# Shaping a minibinder for an antirepressor domain

The target is an antirepressor protein C-terminal domain-containing protein from Burkholderiaceae: MALLRAKREAANPYAGCRPVTDVAREFHMRRFDLFEWLERAGWLYRAPDGWRPTDEALSGGWVVLRGRGSVRWVQLAPEGVNEIARRIGITGRAAP

Our starting binder has 86 residues: MLERELRRVAGPRAARMLRRLRRLGASERQLRAFIYIAELAAENEFEAAEAVIFDERRKARSPLDRRLVRLMRRWLREAMERRQAQ

Predicted structure:
Amino acid sequence: MALLRAKREAANPYAGCRPVTDVAREFHMRRFDLFEWLERAGWLYRAPDGWRPTDEALSGGWVVLRGRGSVRWVQLAPEGVNEIARRIGITGRAAP
Amino acid sequence: MLERELRRVAGPRAARMLRRLRRLGASERQLRAFIYIAELAAENEFEAAEAVIFDERRKARSPLDRRLVRLMRRWLREAMERRQAQ
Repeated sequence: MALLRAKREAANPYAGCRPVTDVAREFHMRRFDLFEWLERAGWLYRAPDGWRPTDEALSGGWVVLRGRGSVRWVQLAPEGVNEIARRIGITGRAAP
Repeated sequence: MLERELRRVAGPRAARMLRRLRRLGASERQLRAFIYIAELAAENEFEAAEAVIFDERRKARSPLDRRLVRLMRRWLREAMERRQAQ
């Protein structure tokens, strides 16, 4: 029983992933500004039906695409949040 | 979800909007869509909530459908603004 539970939990591709709004608040940024940063960084692009991850960001493990069917949205993986923090830096914002 | 449960999970503004949508003639499917939107908003999943609204907009066939979608979208926008102000 415990082994089966652990396997299901380890298979959760969204474990630790966070809404962009929460991450923006953590970095004291407006939601819009973080999305703009992510687009400039090449992590997201704007499609007619919403924000979508680039292949590079998916492969890098920075973002995930959640949802089913026609209802899809992006979130930031823990690795992505760490990478944003690294690029912005403690002493000021850096270019993406 | 019952109105009381939605108030508990997503607050009184969500419960009031659910009541309004029902009185305007929203179908059960449309009410469930709004409940999902409100639950997502309560979890700061605003992109997900917007995706549900886009899906409802694509399904809209009548003037009533379009009015209901505009109400849901306005509700979500106000929820996002309150969250940002915090």

Binder helix 4 covers most of the site. Its F46 rests against target T21, its A48 against W73, and its A51 and D55 against V71, while its E47 and E50 form salt bridges with R31. In the preceding loop, binder N44 and E45 hydrogen-bond to target D22 and Q75. From helix 5, binder M80 and R83 reach target R31 and R25.

Every structure and binding outcome here comes from computation rather than experiment.

## 1. Q84D

Does Q84D raise binding? It does, by a large predicted margin, and we carry it forward.

Binder Q84, in helix 5, grazes target R30 and R31, and the aspartate grazes only R31. Such faint contacts explain little, but a negative charge plausibly suits this arginine-rich patch.

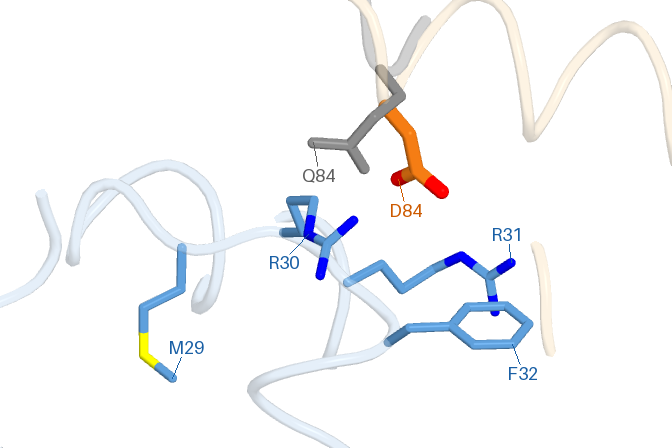
Q84D near target M29, R30, R31 and F32, with the old side chain gray, the new one orange and target residues blue. Throughout, dashed lines are the polar contacts of just the one model drawn; a bond that most other predictions lack is treated as absent in the text.

## 2. E5S/F46K

How would the binder fare with E5S/F46K? Far worse than the best design so far, the prediction says.

Binder E5, in helix 1, only brushes target M1, whereas F46 lies against target T21. The variant has no reliable placement. Trading an aromatic ring for a flexible, charged lysine seems the likelier cause, though neither change is tested alone.

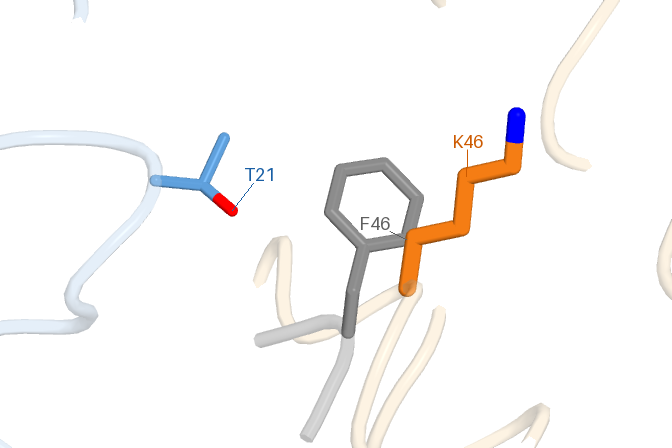
F46K beside target T21.

## 3. E43Y/M80Q

Does E43Y/M80Q favour binding or disfavour it? It is predicted to disfavour it strongly.

Binder E43, in helix 3, skims target P19, and M80 leans on target R31. Afterwards, the binder's position is uncertain. Polar glutamine may replace methionine poorly against the arginine's hydrocarbon stem, but the tyrosine could also be responsible.

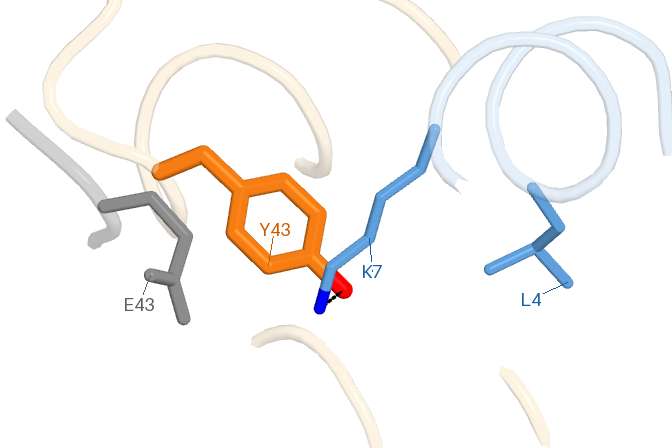
E43Y with target L4 and K7.

## 4. E47Y

Is binding better after E47Y? No, computed binding is far worse.

Binder E47 lies against target F35 and W73. Tyrosine keeps F35 but exchanges W73 for W51, and the binder shifts. Its L40 and E45 now meet target W73, and its V52 meets V71, while its D55 and R83 lose their packing on V71 and R25. The ring may be too bulky for the original arrangement.

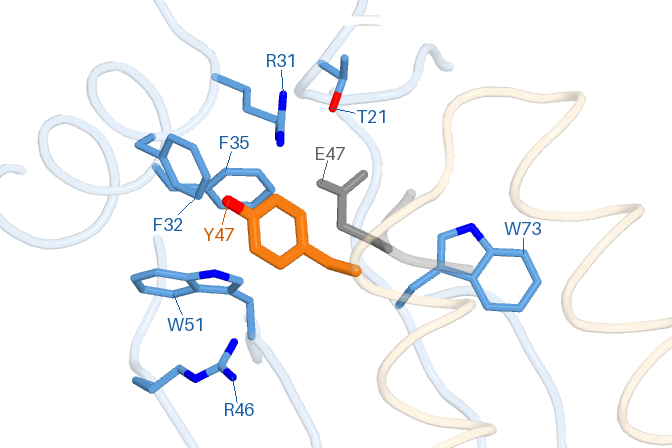
E47Y among target T21, R31, F32, F35, R46, W51 and W73.

## 5. A48L

Does A48L match, exceed or fall short of the best design so far? Its predicted binding falls short.

Alanine and leucine both touch target W73 from helix 4, so the extra bulk wins no new partner. Leucine's branched shape perhaps fits the flat tryptophan ring poorly.

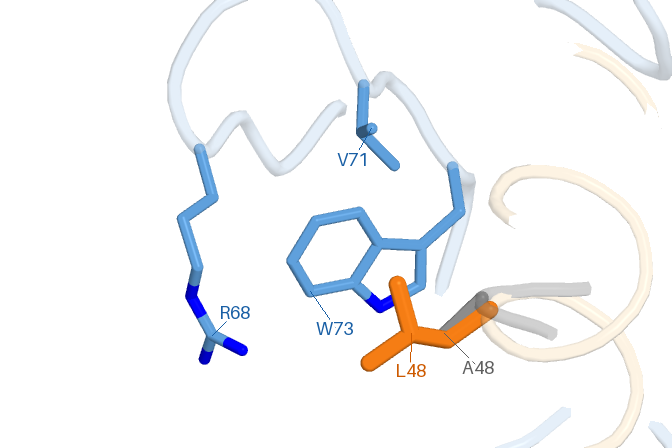
A48L with target R68, V71 and W73.

## 6. F54D

True or false: does F54D weaken binding? False; modelled binding is about the same, and we keep F54.

Binder F54, in helix 4, rests on target D49, which the aspartate scarcely reaches. Meanwhile, binder R58 gains a hydrogen bond to the backbone of target S70, possibly offsetting the lost packing.

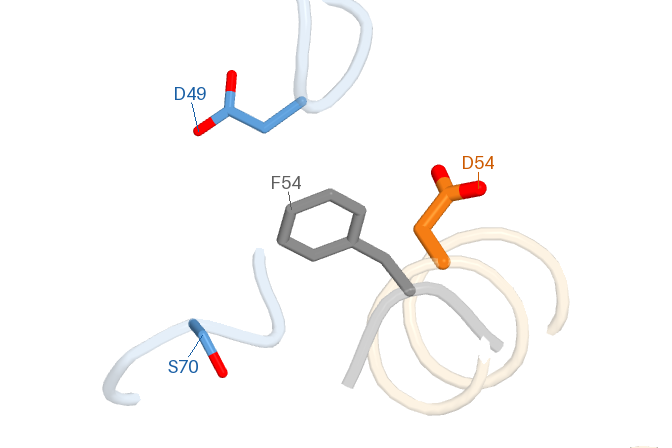
F54D near target D49 and S70.

## 7. D55S

Would you say D55S raises binding? It doesn't; it lowers predicted binding.

Binder D55 hydrogen-bonds to target S70 and sits against V71. Serine hardly touches either. It can form hydrogen bonds too, but is apparently too short to hold this target loop.

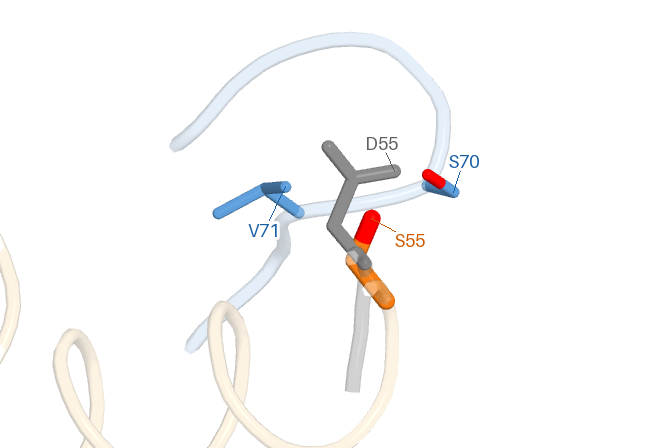
D55S beside target S70 and V71.

## 8. I35Y

Were the binder to carry I35Y, how would it fare? It is expected to bind less well.

Position 35, in binder helix 3, makes no lasting target contact as either isoleucine or tyrosine. The contacts leave this loss unexplained.

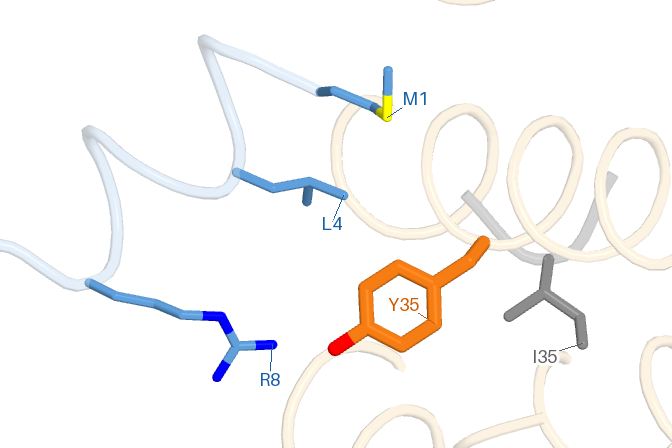
I35Y with target M1, L4 and R8.

## 9. M80R

Does M80R help binding or hinder it? It hinders it severely in the prediction.

Binder M80 lies against target R31, and with arginine there, no dependable complex emerges. This time position 80 changes alone, and we can reasonably suspect repulsion between the two positive side chains.

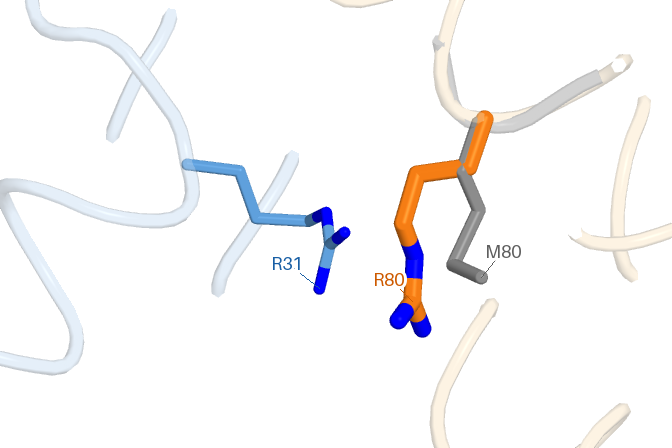
M80R beside target R31, with the variant laid onto the earlier design's pose.

## 10. V9M

Is binding better after V9M, or not? Computed binding is essentially unchanged, so V9 stays.

Neither valine nor methionine steadily touches the target from this spot in binder helix 1, which probably explains the tolerance.

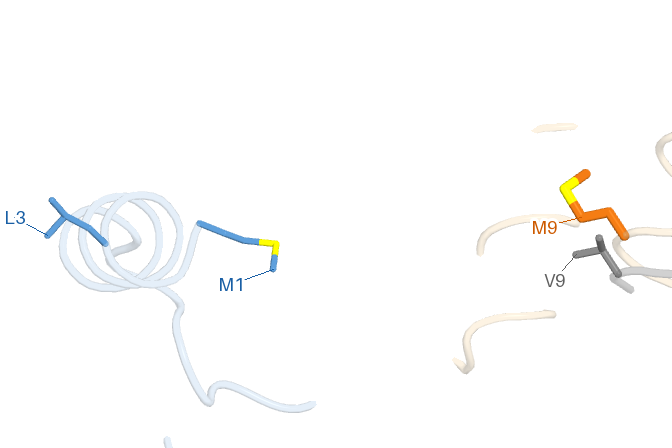
V9M with target M1 and L3.

## 11. R58L

Does R58L gain, retain or lose binding? It roughly retains the predicted binding, and we keep R58.

Binder R58, in helix 4, hydrogen-bonds to target S70, while leucine merely brushes it. That bond appears dispensable, perhaps because water can satisfy the serine about as well.

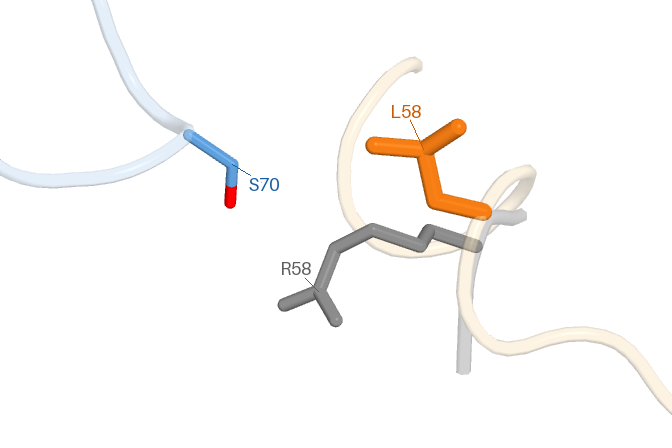
R58L beside target S70.

## 12. Y36M/M80L

Is it true that Y36M/M80L binds less well than the best design so far? True, according to the prediction.

Binder Y36, in helix 3, has no regular target partner, but methionine reaches target R68 and V71. Leucine at binder position 80 loses methionine's contact with target R31. The binder moves: its E39 forms a salt bridge with target R68, and its L40 and E45 meet W73. Its F46, E47 and F54, however, leave target T21, W73 and D49, respectively. The new contacts seem not to repay the old, though we cannot blame either change alone.

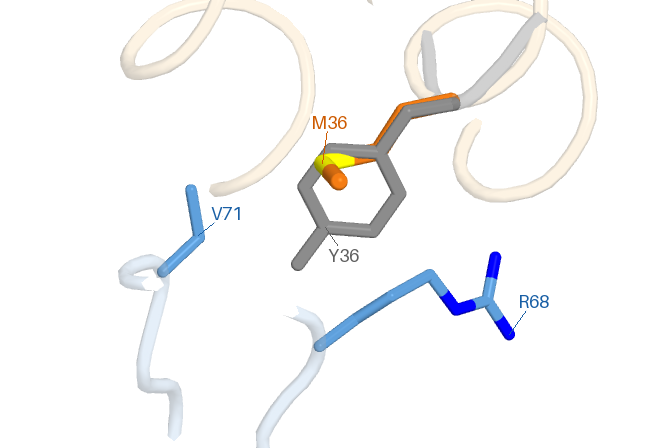
Y36M near target R68 and V71, with the old binder laid onto the new pose.

## 13. F46H/A48M

Does F46H/A48M raise binding? No, modelled binding drops sharply.

Binder F46 and A48 sit against target T21 and W73, and the variant cannot be placed with confidence. Histidine is smaller and more polar than phenylalanine, while methionine is much longer than alanine. Either could unsettle helix 4 on the target.

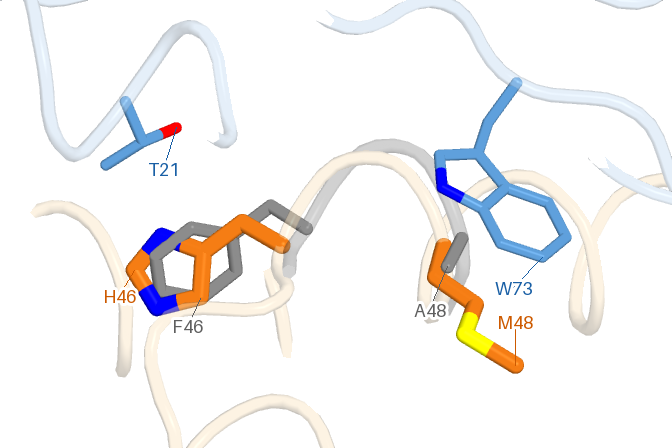
F46H/A48M with target T21 and W73.

## 14. L2S/R83V

How would a binder carrying L2S/R83V compare? It is predicted to bind better, and both changes join Q84D.

Binder position 2, in a loop, has no consistent target contact before or after. Binder R83 presses against target R25, bringing like charges together, whereas valine only skims T21 and R25. Binder F46 also gains packing on target R31, and D84 a hydrogen bond to that residue's backbone. Relief of repulsion is the natural inference, although R83V is not tested alone.

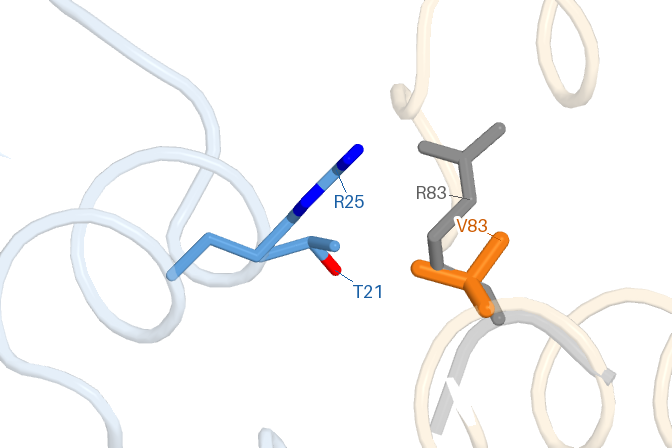
R83V near target T21 and R25.

## 15. F46Q/E47I

Does F46Q/E47I work for binding or against it? Heavily against it, as computed.

Binder F46 now touches target T21 and R31, while E47 pairs with the charge of R31 and lies against F35 and W73. The variant finds no convincing position. Removing ring and charge together probably strips out a central anchor, but we cannot separate their shares.

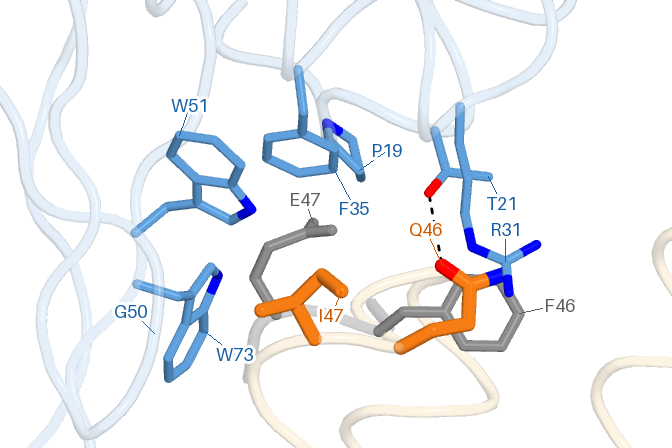
F46Q/E47I among target P19, T21, R31, F35, G50, W51 and W73.

## 16. F54D

With L2S/R83V in place, is binding better after F54D? No, it is predicted to be worse.

Binder F54 now rests on target P48 as well as D49, and aspartate only grazes D49. Unlike in trial 6, the ring has a proline contact to lose and no compensating hydrogen bond appears, which may explain the different outcome.

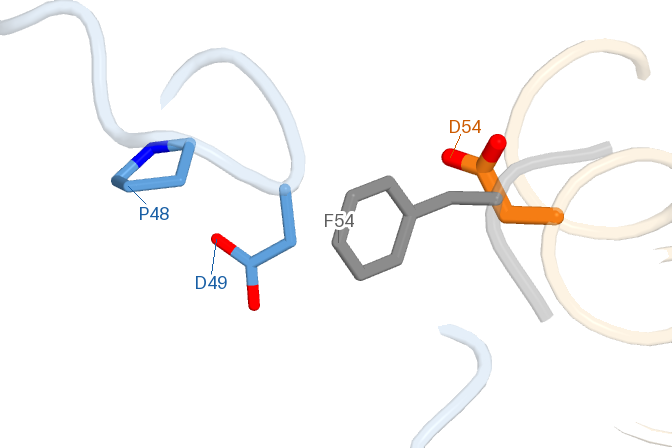
F54D beside target P48 and D49.

## 17. A48F

Does A48F equal, exceed or trail the best design so far? It far exceeds it in predicted binding, and we keep it.

Binder A48 touches only target W73, while phenylalanine spans V71 and W73. Binder R58 also gains packing on target S70, and D84 a hydrogen bond to the backbone of F32. Since leucine fares worse here, shape seems to matter: a flat ring may settle where a branched chain cannot.

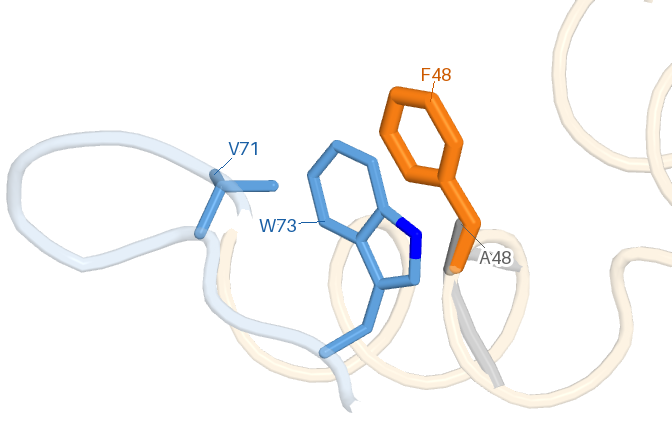
A48F with target V71 and W73.

## What the target wants

The best design overall carries L2S/A48F/R83V/Q84D and is predicted to bind far better than the start, with a confidently modelled interface: MSERELRRVAGPRAARMLRRLRRLGASERQLRAFIYIAELAAENEFEFAEAVIFDERRKARSPLDRRLVRLMRRWLREAMERVDAQ

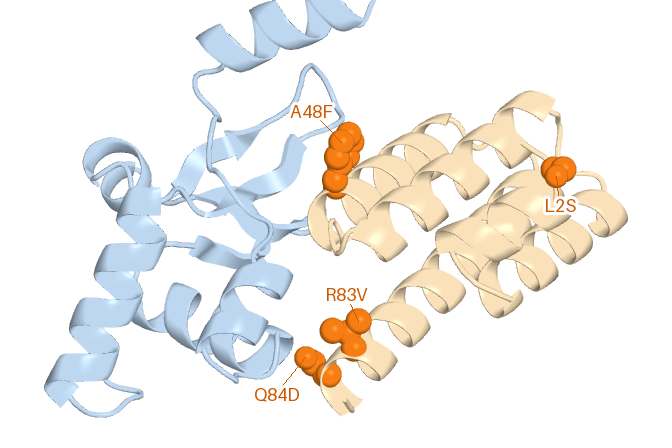
The final complex, with the target pale blue, the binder pale orange and side chains that differ from the start as orange spheres.

The predictions favour an interface carried by binder helix 4. They prefer phenylalanine at 48 against target V71 and W73, glutamate at 47 by target R31, F35 and W73, and aspartate at 55 to hydrogen-bond with target S70. Binder F46 looks worth keeping, though it is only ever changed alongside another residue. The value of binder F54 depends on context, while position 58 tolerates leucine.

Binder helix 5 faces target R25, R30 and R31. Here the predictions favour methionine at 80, aspartate at 84 and, less certainly, a small neutral residue at 83. They argue against positive charge facing those arginines and, in helix 4, against tyrosine at 47, leucine at 48 and serine at 55.